Designing a minibinder against an IS110 family transposase

The target is an IS110 family transposase from Sulfobacillus thermosulfidooxidans, possibly a single domain of it. Its binding site combines a largely hydrophobic helical surface with loops that expose backbone and polar groups.

Target sequence: MDSVLYVGIDTSLGAHVVCAMAADGHVVARTTVPNDQAGAEQFVAWLHPHAAPYARLAIGVEATSVYHVPLMEWLTQTPDLQRWQPTWYVLNPKVVQKFRETYVDRGKTDRADAALIADVMRFGRVTPWTRRIRAMRRCRS

Starting binder, 66 residues: DDDEEYDSQEAIYDVAREIIEKHGSNDVEEQLEYVEKLLKGDSEDILEEFKIAIITQFRFRNGPDQ

In silico complex, binder last:
Amino acid sequence: MDSVLYVGIDTSLGAHVVCAMAADGHVVARTTVPNDQAGAEQFVAWLHPHAAPYARLAIGVEATSVYHVPLMEWLTQTPDLQRWQPTWYVLNPKVVQKFRETYVDRGKTDRADAALIADVMRFGRVTPWTRRIRAMRRCRS
Amino acid sequence: DDDEEYDSQEAIYDVAREIIEKHGSNDVEEQLEYVEKLLKGDSEDILEEFKIAIITQFRFRNGPDQ
Repeated sequence: MDSVLYVGIDTSLGAHVVCAMAADGHVVARTTVPNDQAGAEQFVAWLHPHAAPYARLAIGVEATSVYHVPLMEWLTQTPDLQRWQPTWYVLNPKVVQKFRETYVDRGKTDRADAALIADVMRFGRVTPWTRRIRAMRRCRS
Repeated sequence: DDDEEYDSQEAIYDVAREIIEKHGSNDVEEQLEYVEKLLKGDSEDILEEFKIAIITQFRFRNGPDQ
């Protein structure tokens, strides 16, 4: 019943590479946005039409450094995604690397890494990210 | 230990936000100089993590010119 769109985001200092993936593994859409507030707004605007046919969102990043932190803070606080009741994931790089090792040698671009992150959420036994939501509220108040 | 790595990155980012607010400068280079003085004697890896956190926060607020 509840269809999920899996959105993997490969973060870096300057930009985020995004892959939206259906439950069956096909890539629905891809984009790249800058790592700033305008980029977060672009991401939400891009995501809306692709998410429209789906009941829920699963959105995740790999925690390779701190590059994801302002994006995830912004995304978890915007009302614009609330209708999809997103589940948020900040994935351990060791888990992502284990998944990468099971694939043939195709992880050559940032887009390939974003698809891998979406696959980890789709197949993996992952724990939703919950601690940052509370910390983010304190920082904003 | 995986959760510990995740928590450490977010803690560094949050402390970097506090450092930026206390110093008050809108110039990223001044903020980086400030944190170098503040963390004098700490490991180079920790200092680098704080510098990255400061740069990331300025870039997110101000766009790619930071």

All structures and binding outcomes here are computed predictions, and none comes from an assay. Each candidate modifies the baseline, the best design so far. The binder meets the target mainly through its first and third helices.

1. Problem: Binder E10, in the first helix, hydrogen-bonds to target W129 and lies against it, while binder T56, in the third, touches target P70. What does E10M/T56S do? Solution: It is predicted to be strongly deleterious, and no reliable pose emerges. Losing glutamate's hydrogen bond or threonine's methyl group could be responsible.

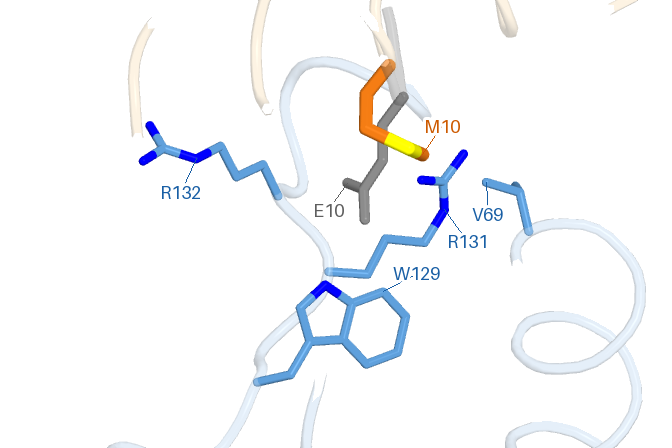
E10M, with the old side chain gray, the new one orange, and target V69, W129, R131 and R132 blue. These views use one predicted model apiece and draw its polar contacts as dashes; the text follows the consensus of the predictions, so the two can differ.

2. Problem: Binder D1 forms a salt bridge with target K94, binder A53 grazes target V66, and binder F60 nestles among target D36, Q37, P70, L71 and W74. How does D1A/A53M/F60L fare? Solution: This candidate is predicted to bind much more weakly and cannot be placed with confidence. Leucine may underfill the ring's pocket, though the other changes could contribute.

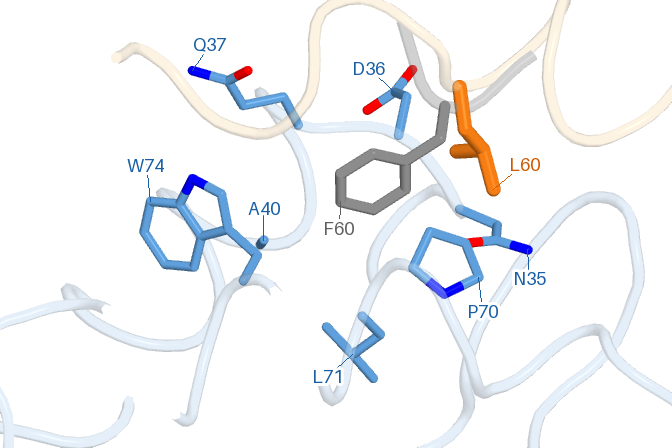
F60L laid onto the earlier pose, among target Q37, P70, L71 and W74.

3. Problem: Binder D2 also pairs with target K94, and binder R59, beside pocket residue F60, hydrogen-bonds to the backbone of target L13 and G14. What follows from D2V/R59G/F60L? Solution: Predicted binding is far weaker, with no dependable pose. Glycine removes the side chain that reaches the target loop and may loosen the helix, while leucine again offers less surface.

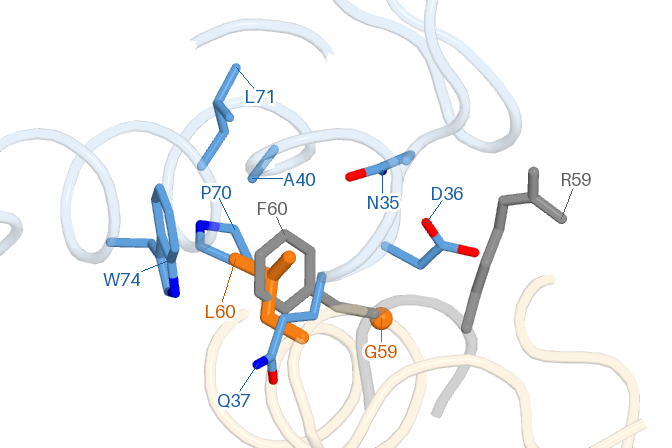
F60L and R59G, with target N35, D36, Q37 and W74.

4. Problem: Binder R17 makes a salt bridge with target E73, and binder I55 rests against target L13. What is the effect of R17K/I55E? Solution: The pair is predicted to be highly deleterious, leaving the placement uncertain. Lysine keeps the positive charge, so putting a carboxylate against a leucine seems the likelier cost.

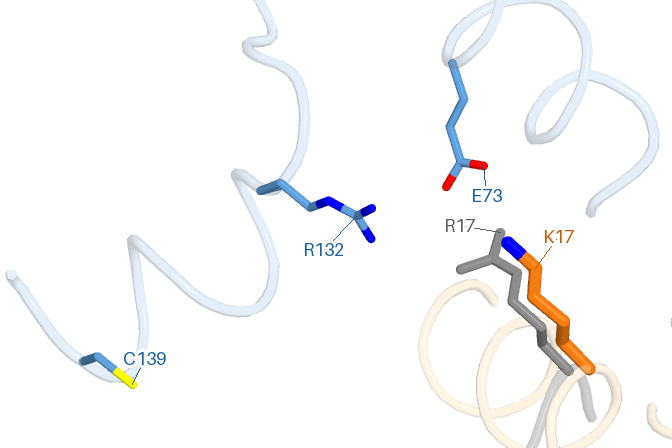
R17K near target E73, R132 and C139.

5. Problem: Binder Y13 covers target V66, V69 and P70, binder R59 holds the target loop, and binder D3 has no lasting contact. How does D3E/Y13I/R59K compare? Solution: It is predicted to bind far more weakly, and no trustworthy complex results. Isoleucine lacks the broad ring and lysine the forked hydrogen-bonding head, and either loss might matter.

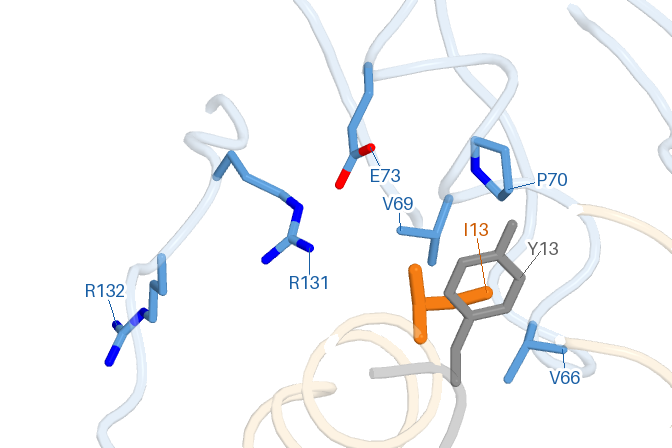
Y13I beside target V66, V69, P70 and E73.

6. Problem: Binder Q9 hydrogen-bonds to the backbone of target A63 and touches target S65, whereas binder A11 and K22 make no stable contact. What does Q9A/A11L/K22E do? Solution: It is predicted to be beneficial and becomes the baseline. Binder A9 lightly brushes target S65, V66, H68 and V69, while binder L11 and E22 stay off the interface. A small side chain may let the helix sit closer, but effects on the binder's own fold are also possible.

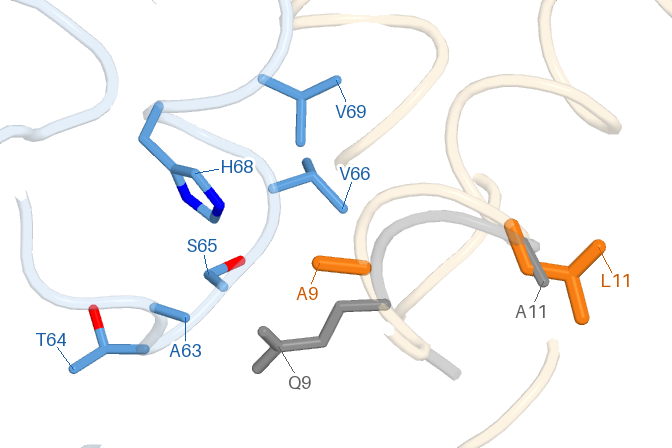
Q9A and A11L, with target A63, S65, V66, H68 and V69.

7. Problem: Binder Y6 now lacks a regular partner, binder Y13 still covers the patch around target V69, and binder F60 occupies the pocket. What comes of Y6M/Y13E/F60V? Solution: Much weaker binding is predicted, without a credible pose. Removing both contacting rings probably strips away too much hydrophobic packing.

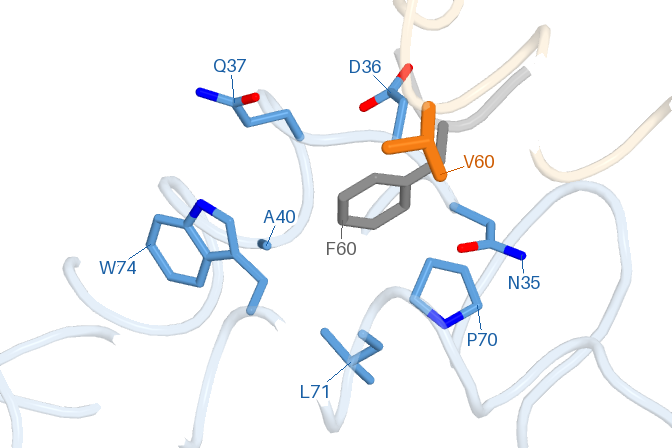
F60V laid onto the earlier pose, among target Q37, P70, L71 and W74.

8. Problem: Binder D3 and E5 have no settled contacts, unlike binder Y13 on target V66, V69 and P70. How does D3T/E5N/Y13E fare? Solution: It is predicted to be severely deleterious, and its pose is unresolved. With the pocket residue intact this time, suspicion falls on a charged glutamate facing nonpolar side chains.

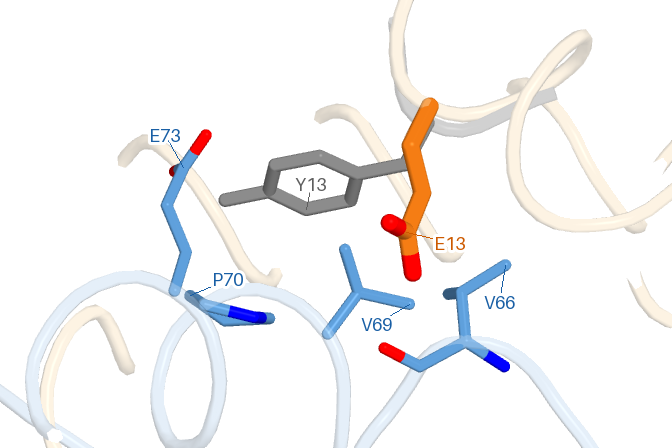
Y13E laid onto the earlier pose, beside target V66, V69, P70 and E73.

9. Problem: Binder D14 pairs with target R134 but sits near the like charge of target E73. Binder F60 is in the pocket, and binder Y6 is unengaged. What does Y6D/D14H/F60W bring? Solution: The candidate is predicted to bind more tightly, and all three changes carry forward. Binder W60 keeps the pocket's packing partners, reaches target A40 and hydrogen-bonds to target N35. Binder H14 hydrogen-bonds to target E73, and binder D6 skims target V90 and N92. The pose shifts, bringing binder I12 and I52 onto target V66 and moving binder E10's packing from target W129 to V69. Binder R17 loses its salt bridge, and binder R59 its packing against target L13. A fuller pocket and less repulsion are plausible reasons, though neither is isolated.

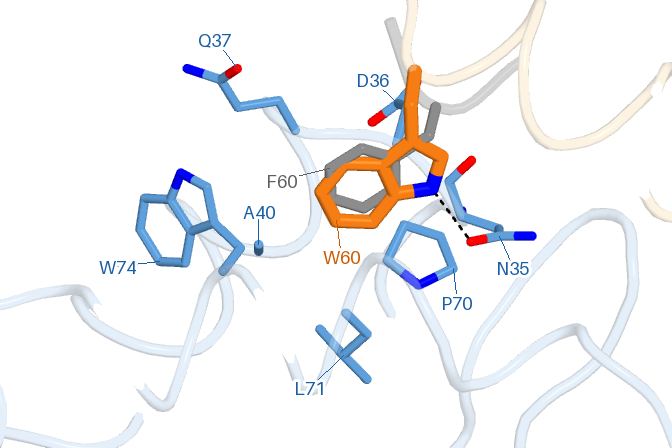
F60W among target N35, Q37, A40, P70, L71 and W74.

10. Problem: Binder Y13 now lies on target V69 and P70, binder A53 grazes target V66, and binder D2 has no steady partner. What happens with D2Q/Y13F/A53E? Solution: A large loss of binding is predicted, with no reliable placement. Phenylalanine keeps the ring, so the cause may be the missing hydroxyl or the new charge beside target V66.

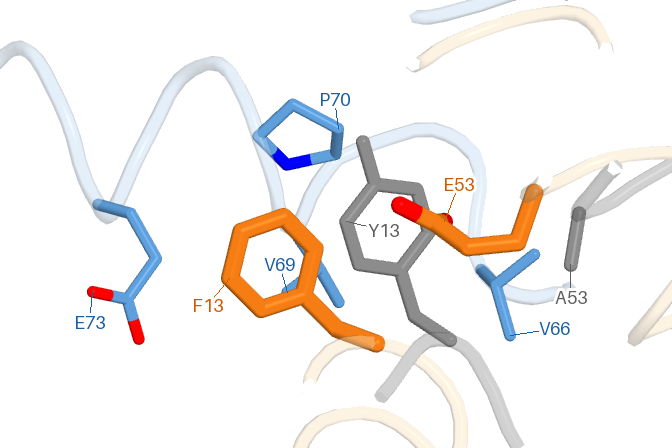
Y13F and A53E, with target V66, V69, P70 and E73.

11. Problem: With binder D2 free and binder A53 just reaching target V66, what does D2N/A53S do? Solution: It is predicted to be deleterious. The new residues behave much like the old, but binder E10 leaves target V69 and approaches the negative charge of target E73. That rearrangement may explain the loss, although the contacts do not show why it occurs.

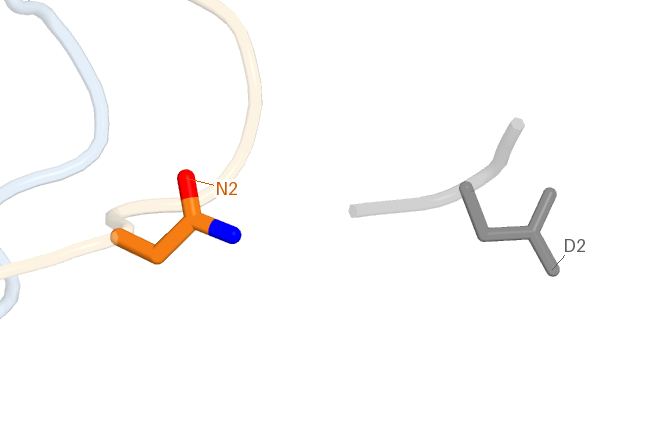
D2N, with the old binder laid onto the new pose and no target residue close enough to draw.

12. Problem: Binder E10 touches target V69, and binder R59 hydrogen-bonds to the backbone of target L13, G14 and N35. How does E10L/R59V compare? Solution: It is predicted to bind much more weakly and yields no convincing pose. Valine's side chain cannot donate hydrogen bonds, which probably leaves the target loops unheld.

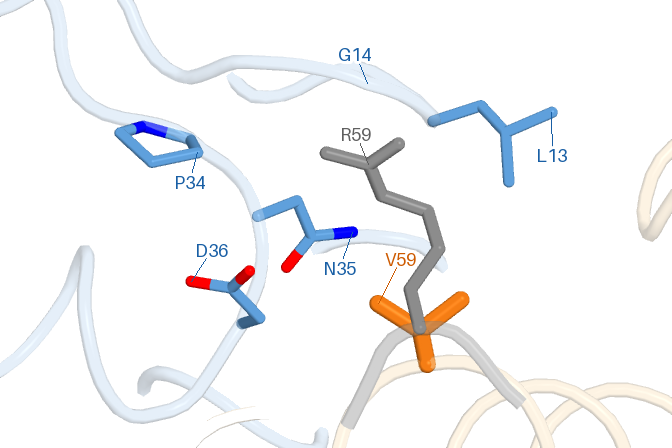
R59V beside target L13, G14 and N35.

13. Problem: Binder R17 only just meets target E73, while binder E10 touches target V69 and binder R59 grips the loop backbone. What follows from E10M/R17Y/R59Y? Solution: The changes are predicted to be strongly deleterious. In a shifted pose, binder M10 and Y17 find no lasting contact, and binder Y59 leans on target L13 and D36 without arginine's hydrogen bonds. Ring packing appears a poor substitute for them.

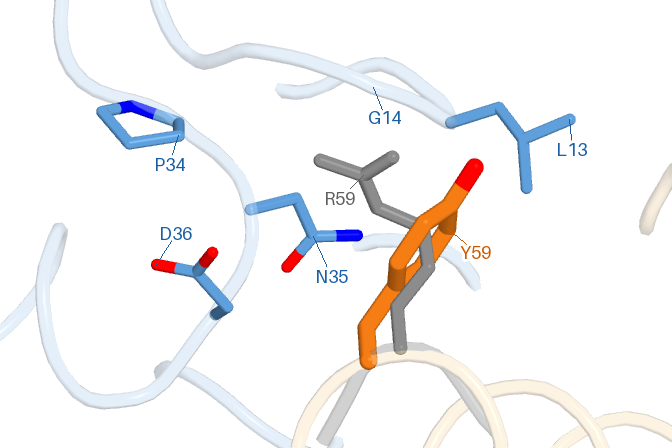
R59Y beside target L13, G14, N35 and D36.

14. Problem: Binder H14 hydrogen-bonds to target E73, binder A53 borders target V66, and binder R59 bridges the target loops. What is the effect of H14Q/A53G/R59N? Solution: Far weaker binding is predicted. Binder Q14 loses contact, G53 still grazes target V66, and N59 bonds only to the backbone of target L13. Binder W60 also slips away from target A40. Asparagine seems too short to span the loops, though the other losses may contribute.

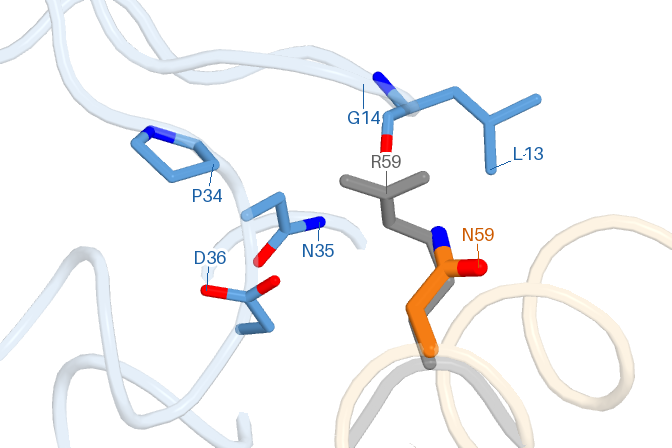
R59N near target L13, G14, P34 and N35.

15. Problem: Binder A9 now sits against target V66, and binder R59 bonds to target L13, G14 and N35. What does A9R/R59S do? Solution: It is predicted to be highly deleterious, with no well-defined complex. Arginine may crowd the close approach at binder position 9, while serine probably cannot reach across the loops.

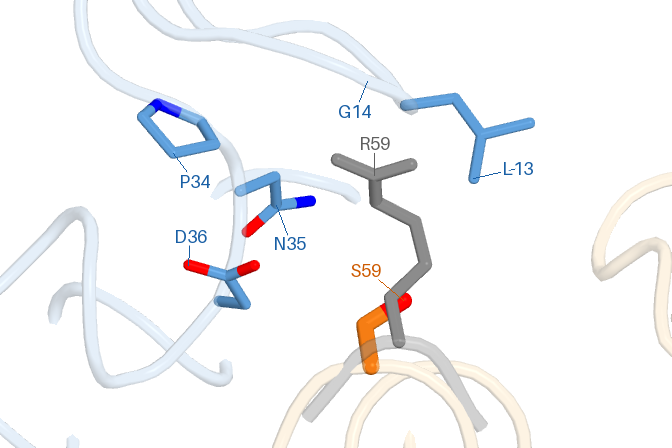
R59S near target L13, G14 and N35.

16. Problem: Binder D7 touches target I133, and binder V15, in the same helix, has no persistent contact. How does D7E/V15T fare? Solution: It is predicted to bind more tightly and becomes the baseline. Neither new residue holds a steady contact, but binder E5 now meets target P93, and binder D6 hydrogen-bonds to target H68 and W129. The benefit seems indirect, perhaps from reseating the start of the helix.

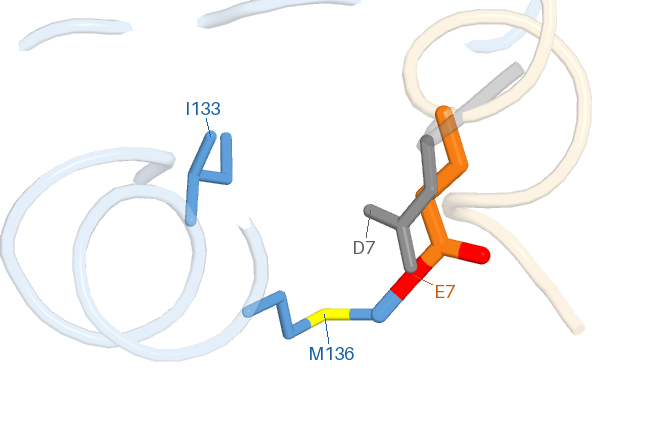
D7E near target I133 and M136.

The best design overall is candidate 16, which carries Y6D/D7E/Q9A/A11L/D14H/V15T/K22E/F60W. It is predicted to bind far more tightly than the start, with a confidently modelled interface.

Final sequence: DDDEEDESAELIYHTAREIIEEHGSNDVEEQLEYVEKLLKGDSEDILEEFKIAIITQFRWRNGPDQ

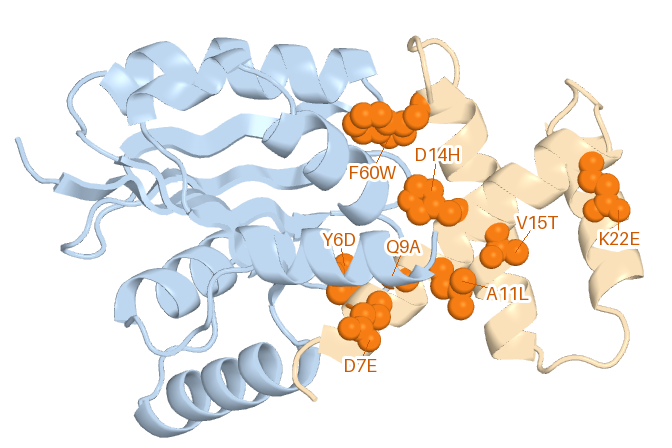
The final complex, with the target pale blue, the binder pale orange and side chains that differ from the start as orange spheres.

The predictions favor two anchors on the binder's third helix: a large aromatic, W60, in the pocket lined by target N35, Q37, A40, P70, L71 and W74, and R59 bonding to the backbone of target L13, G14 and N35. Nearby, binder I52, I55 and T56 supply nonpolar contact with target V66, Y67, L13 and P70. On the first helix, they favor binder Y13 over target V66, V69 and P70, a small residue at position 9, and hydrogen-bonding partners: binder H14 for target E73, and binder D6 for target H68 and W129.

They disfavor shrinking binder position 60, replacing binder R59 or Y13, and adding charge against hydrophobic surface at binder positions 9, 13, 53 or 55. Because every candidate combines changes, these preferences for single positions remain inferences.